Target: Fe2OG dioxygenase domain-containing protein from Sphingomonadales

Target sequence: MGMFAQNGAGQADLFGAPLLPGLSWSDDFLTAREERALIERIEETSLTPFRYQQWTGKRLTRSYGWSYDFETGTFAPTDPIPQWLLPVRARAARYAGLAPEEIVQALLIRYDPGAGIGWHRDRPVFRHVIGISLGEPAAMRFRRKKRDRFERISAPLTPRAIYHLDGEARNDWEHSIAEMEAARWSITFRTLR

Starting minibinder: SLEELKKSMKKRVEEFSKKYPDVYGIRELKEEFLKDLAKAKDSKEAEKVEEEFMSKALNNMGG

All structures and outcomes here were computed, with no binding measurements behind them.

## Candidate 1: Y20F

Binder loop residue Y20, which lay against target F50, Y52 and F70, became phenylalanine. Predicted affinity held level, and the starting design remained the running best. F20 kept those partners and added target E71, while binder R12 left target W55. The hydroxyl appeared dispensable.

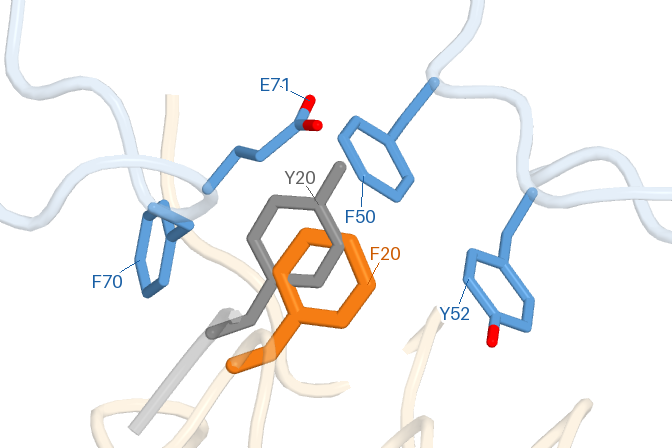
Y20F beside target F50, Y52, F70 and E71, with the old side chain gray, the new one orange and target residues blue. Each close-up shows one of several predicted models, with close polar atoms joined by dashes; the description keeps to bonds found in a majority of the models.

## Candidate 2: E15K

This swap reversed the charge of E15, a helix 1 residue that only grazed target Y52. The modelled interface was about as good as before, and the swap was dropped. K15 also only brushed Y52, suggesting that charge mattered little at this edge.

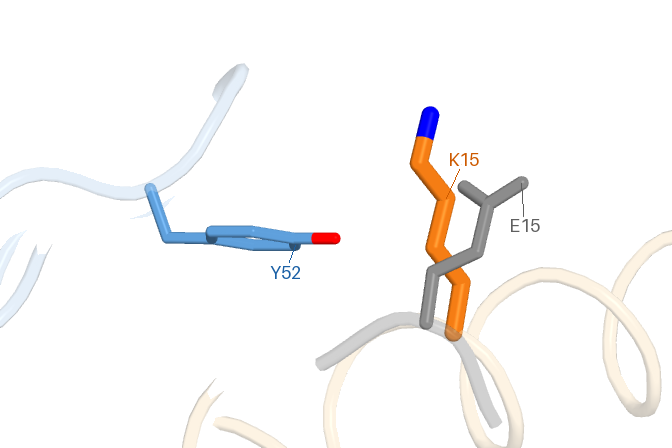
E15K near target Y52.

## Candidate 3: R12Y+N59E

Binder R12, in helix 1, rested on target W55. N59, in helix 3, touched target I117 and hydrogen-bonded to R59 and G118. With both swapped, predicted affinity fell. Y12 hydrogen-bonded to target Q53 and W55, but E59 lost target R59 and I117 and sat near E179. Repulsion between the two glutamates may have contributed, though neither swap was tested alone.

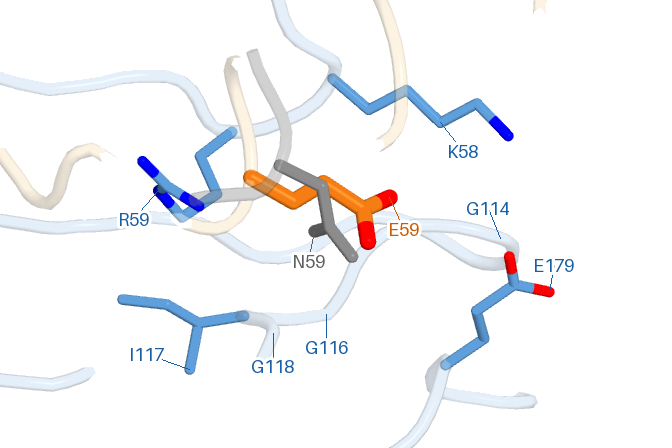
N59E among target K58, R59, G116, I117, G118 and E179.

## Candidate 4: Y24F+E50P

Binder loop residue Y24 lay against target W119, H120 and R121 and hydrogen-bonded to E174, while E50, in helix 3, touched target W55. The pair was less likely to bind, by the model. F24 kept the packing without the hydrogen bond, and P50 made no lasting target contact. Either loss could have mattered, as could proline's tendency to disrupt helices.

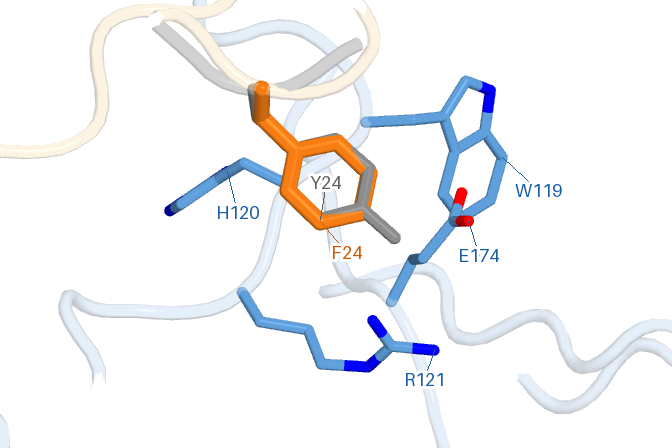
Y24F against target W119, H120, R121 and E174.

## Candidate 5: Y24E+M54L

Glutamate replaced the Y24 ring beside target W119, H120, R121 and E174, and leucine replaced M54, which reached from helix 3 to target Y52 and W55. Predicted affinity fell sharply. The binder could not be placed reliably, so no new contacts could be read. Trading a broad ring for a charge was a plausible cause, but inseparable from the effect of M54L.

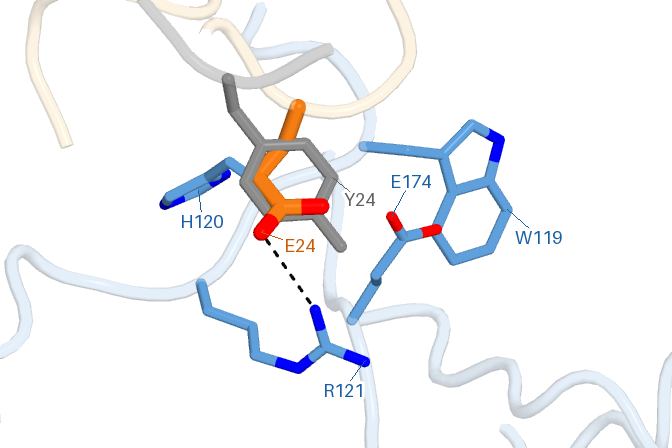
Y24E with target W119, H120, R121 and E174.

## Candidate 6: N59D

Binder N59, in contact with target R59, I117 and G118, became the similarly sized but acidic aspartate. Predicted affinity was essentially unchanged, leaving the start as the running best. D59 retained only its backbone hydrogen bond to target R59. Attraction to that arginine perhaps offset the lost contacts.

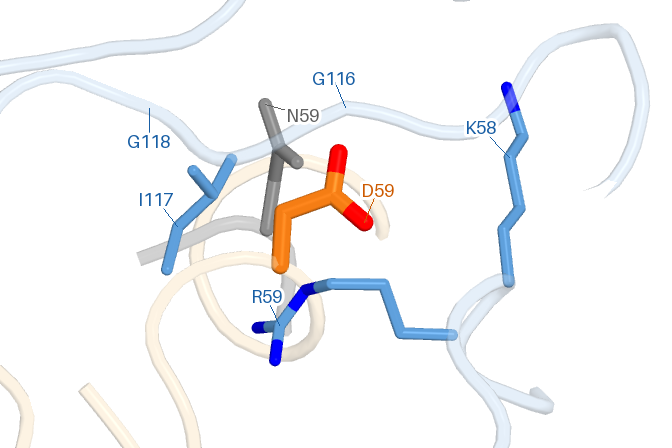
N59D beside target K58, R59, G116, I117 and G118.

## Candidate 7: G62Q

Glutamine replaced G62, in the binder's C-terminal tail, which had only skimmed target R59, L107 and R190. The modelled interface improved, and this became the running best. Q62 settled against target H120 and R123, hydrogen-bonding to the R121 backbone and, through its own backbone, to R123. The polar side chain probably filled space that glycine had left unused.

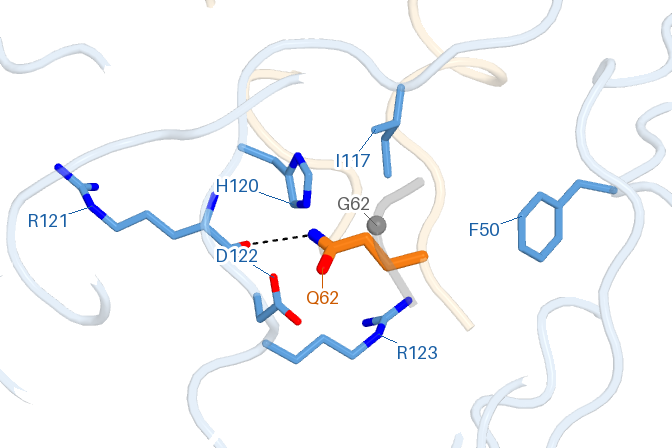
G62Q among target F50, I117, H120, R121, D122 and R123.

## Candidate 8: L58N

In the G62Q background, helix 3 residue L58 covered target W55, T56 and G57. Swapping it for asparagine made binding less likely, by the model. N58 hydrogen-bonded to the target F50 backbone and still touched G57, but left W55 and T56. Binder N59 also lost target I117 and G118. The new polar bond apparently could not replace leucine's nonpolar fit.

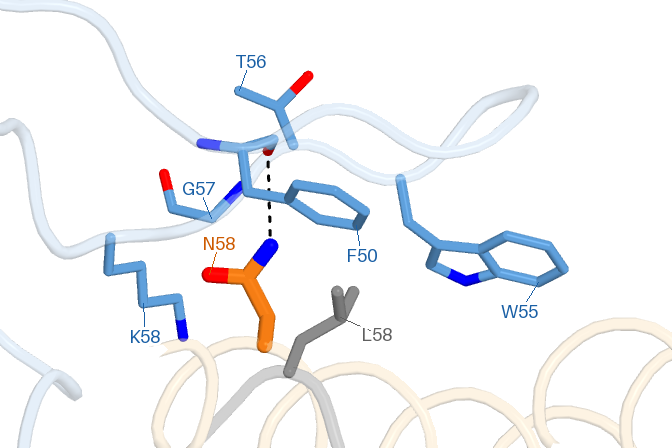
L58N beside target F50, W55, T56, G57 and K58.

## Candidate 9: F16H

Histidine replaced F16, the helix 1 ring lying on target Y52. The modelled interface deteriorated greatly. H16 still touched Y52, although binder Q62 lost its hydrogen bonds to target R121 and R123. The local contacts did not explain so large a drop; the more polar ring may have been poorly suited to burial.

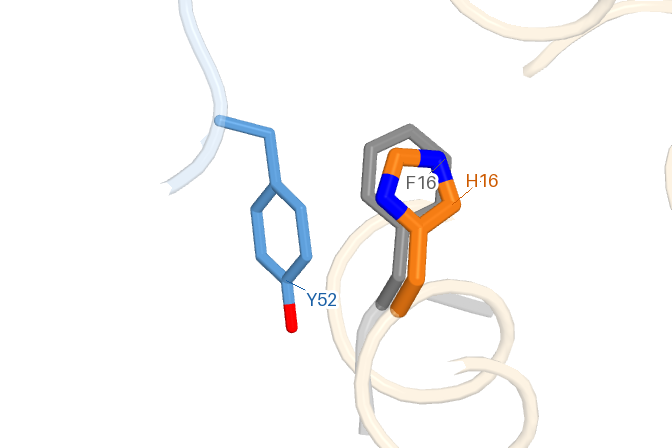
F16H against target Y52.

## Candidate 10: R12I+F16Y

Both swaps were in helix 1, where R12 now touched target Q53 and W55, and F16 touched Y52. By the model, binding was about equally likely, and neither was kept. I12 held target W55, Y16 held Y52, and binder L58 regained target F50. Position 16 seemed to tolerate a hydroxyl if the six-membered ring stayed, at least alongside R12I.

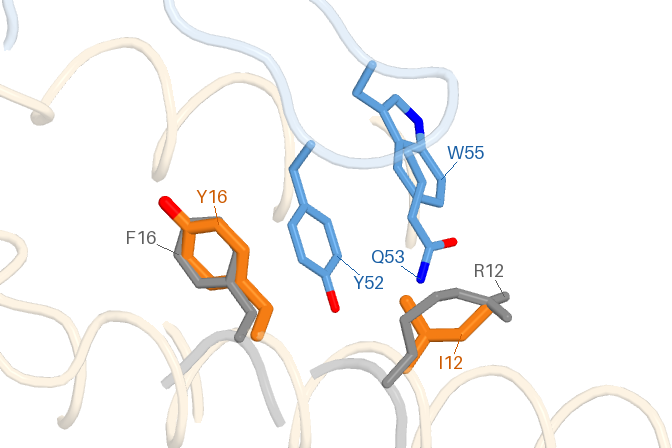
R12I+F16Y beside target Y52, Q53 and W55.

## Candidate 11: R12E+Y20D

Acids replaced R12, beside target Q53 and W55, and Y20, which lay on target Y52 and F70 and hydrogen-bonded to the F70 backbone. A steep fall in predicted affinity followed. E12 hydrogen-bonded to target Y52 and Q53, D20 formed a salt bridge with R123, and binder D22 lost target Y68. The new polar contacts probably could not replace the aromatic packing, though each swap's share was unclear.

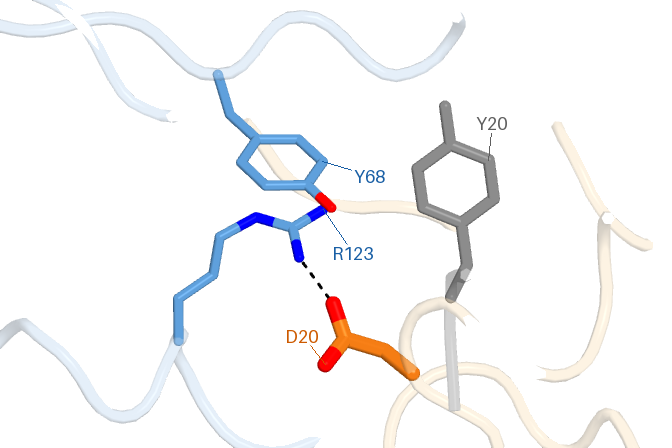
Y20D with target Y68 and R123, the old binder laid onto the new pose.

## Candidate 12: M54R

Binder M54, spanning target Y52 and W55, became arginine. The candidate was far less likely to bind, by the model. R54 touched only W55, and binder R12 and E50 both lost that tryptophan. A charged group likely fitted poorly where methionine had offered both rings a nonpolar surface.

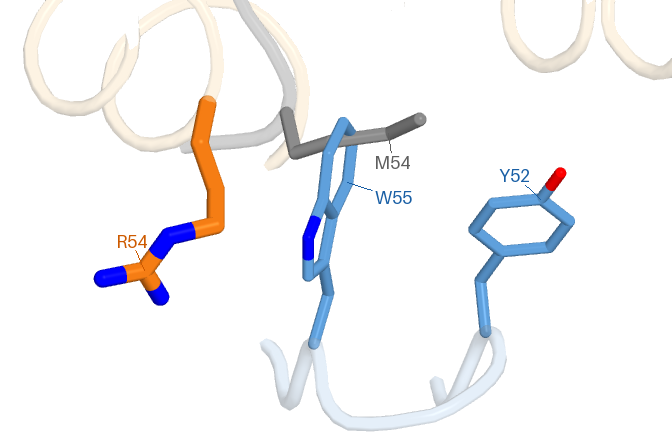
M54R beside target Y52 and W55.

## Candidate 13: M54F

The same methionine, against target Y52 and W55, next became phenylalanine. Predicted affinity stayed about the same, and the running best kept M54. F54 reached both rings. Together with the arginine result, this suggested that the site needed nonpolar bulk able to span them.

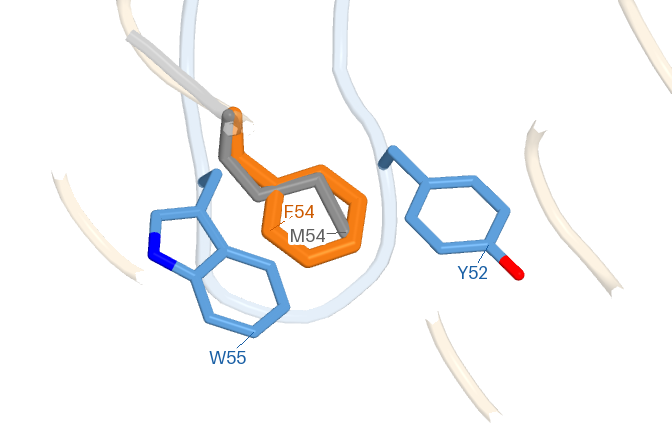
M54F beside target Y52 and W55.

## Candidate 14: Y20V+E50W

Valine replaced Y20, on target Y52 and F70, and tryptophan replaced E50, on target W55. The modelled interface deteriorated. W50 still touched W55, but V20 kept only its packing against F70. In the same binder loop, D22 left target Y68, while V23 met R121 and P124. Losing the ring at position 20 may have shifted the loop, although E50W could also have contributed.

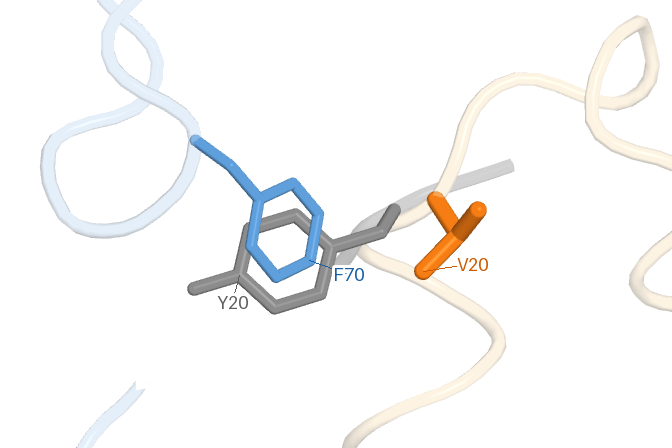
Y20V with target F70, the old binder laid onto the new pose.

## Candidate 15: N59D+G63D

Aspartates replaced N59, which contacted target R59, I117 and G118, and the terminal G63, which loosely bordered target residues including S63, Y68, Q105 and R190. Predicted affinity rose, and both swaps joined G62Q in the running best.

D63 hydrogen-bonded to target S63 and Q105, lay against S67 and Y68, and bonded through its backbone to R190. D59 lay along target G57, K58 and R59, hydrogen-bonding to the backbone of the latter two. Since N59D alone had been neutral, anchoring the tail through D63 was the likelier source of the gain. However, that earlier test lacked Q62, and the swaps may have cooperated.

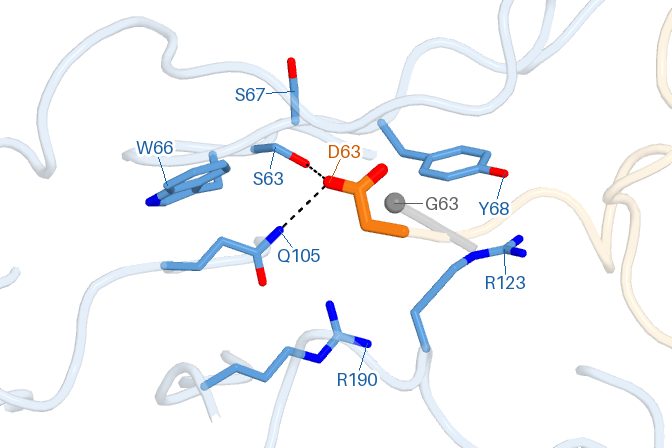
G63D among target S63, W66, S67, Y68, Q105, R123 and R190.

## Candidate 16: S1G

The binder's N-terminal serine, which had no stable target contact, became glycine. The modelled interface neither improved nor deteriorated, and S1 was retained. G1 likewise found no partner, presumably lying too far away to matter.

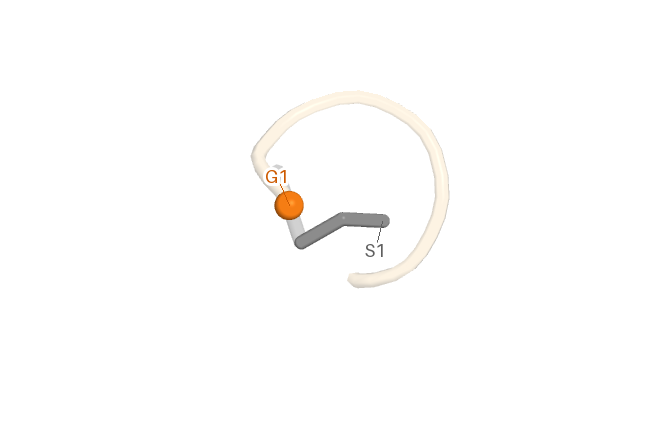
S1G, with no target residue close enough to be drawn.

## Candidate 17: L58F

Phenylalanine replaced L58, which by now nestled against target F50, R51, W55, T56 and G57. Predicted affinity fell. F58 traded target R51 for Y52 and added a backbone hydrogen bond to R59. Elsewhere, binder Y24 lost packing against target I117 and R123, and binder E28 lost its salt bridge to target R143. The larger ring may have nudged the binder out of position.

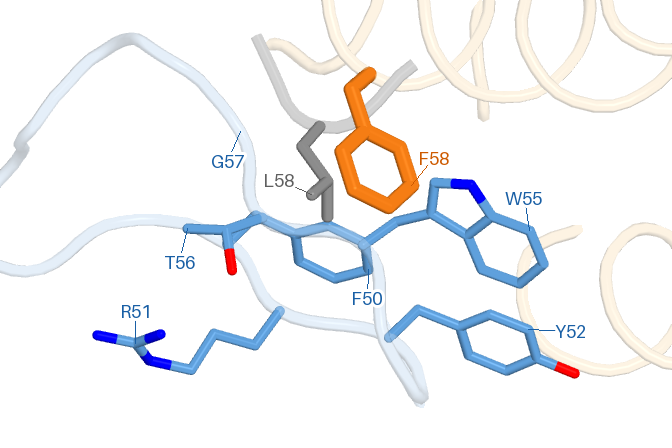
L58F among target F50, R51, Y52, W55, T56 and G57.

## The overall best

Candidate 15, carrying N59D+G62Q+G63D, was the overall best. Its interface was modelled with confidence, and its predicted affinity was far above that of the start.

Final sequence: SLEELKKSMKKRVEEFSKKYPDVYGIRELKEEFLKDLAKAKDSKEAEKVEEEFMSKALDNMQD

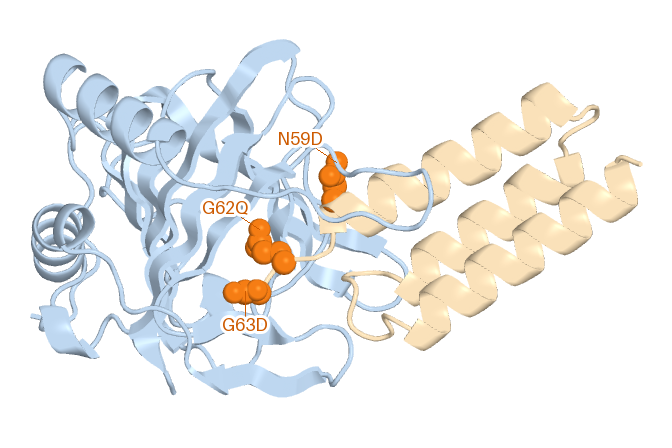
The whole final complex, with the target pale blue, the binder pale orange and side chains that differ from the start as orange spheres.

## What the predictions favored

The predictions favored nonpolar cover for target F50, Y52, W55 and F70, supplied by binder positions 16, 20, 54 and 58 and the unvaried M61. Phenylalanine or tyrosine suited 16 and 20, methionine or phenylalanine suited 54, and leucine beat both a polar and a bulkier residue at 58. Binder Y24 added packing near target H120, though it was only varied in pairs.

The gains came from polar side chains near the binder's C-terminus: glutamine at 62, then aspartates at 59 and 63 together. In the final model, Q62 had moved against target R59, L107 and I117, while D63 reached target S63, Q105 and R190. The swaps at binder positions 1 and 15 made little difference.

The predictions argued against histidine at 16, arginine at 54, and asparagine or phenylalanine at 58. Less certainly, because the swaps were paired, they also disfavored removing the ring at 20 or 24, proline at 50, and glutamate at 59 near target E179.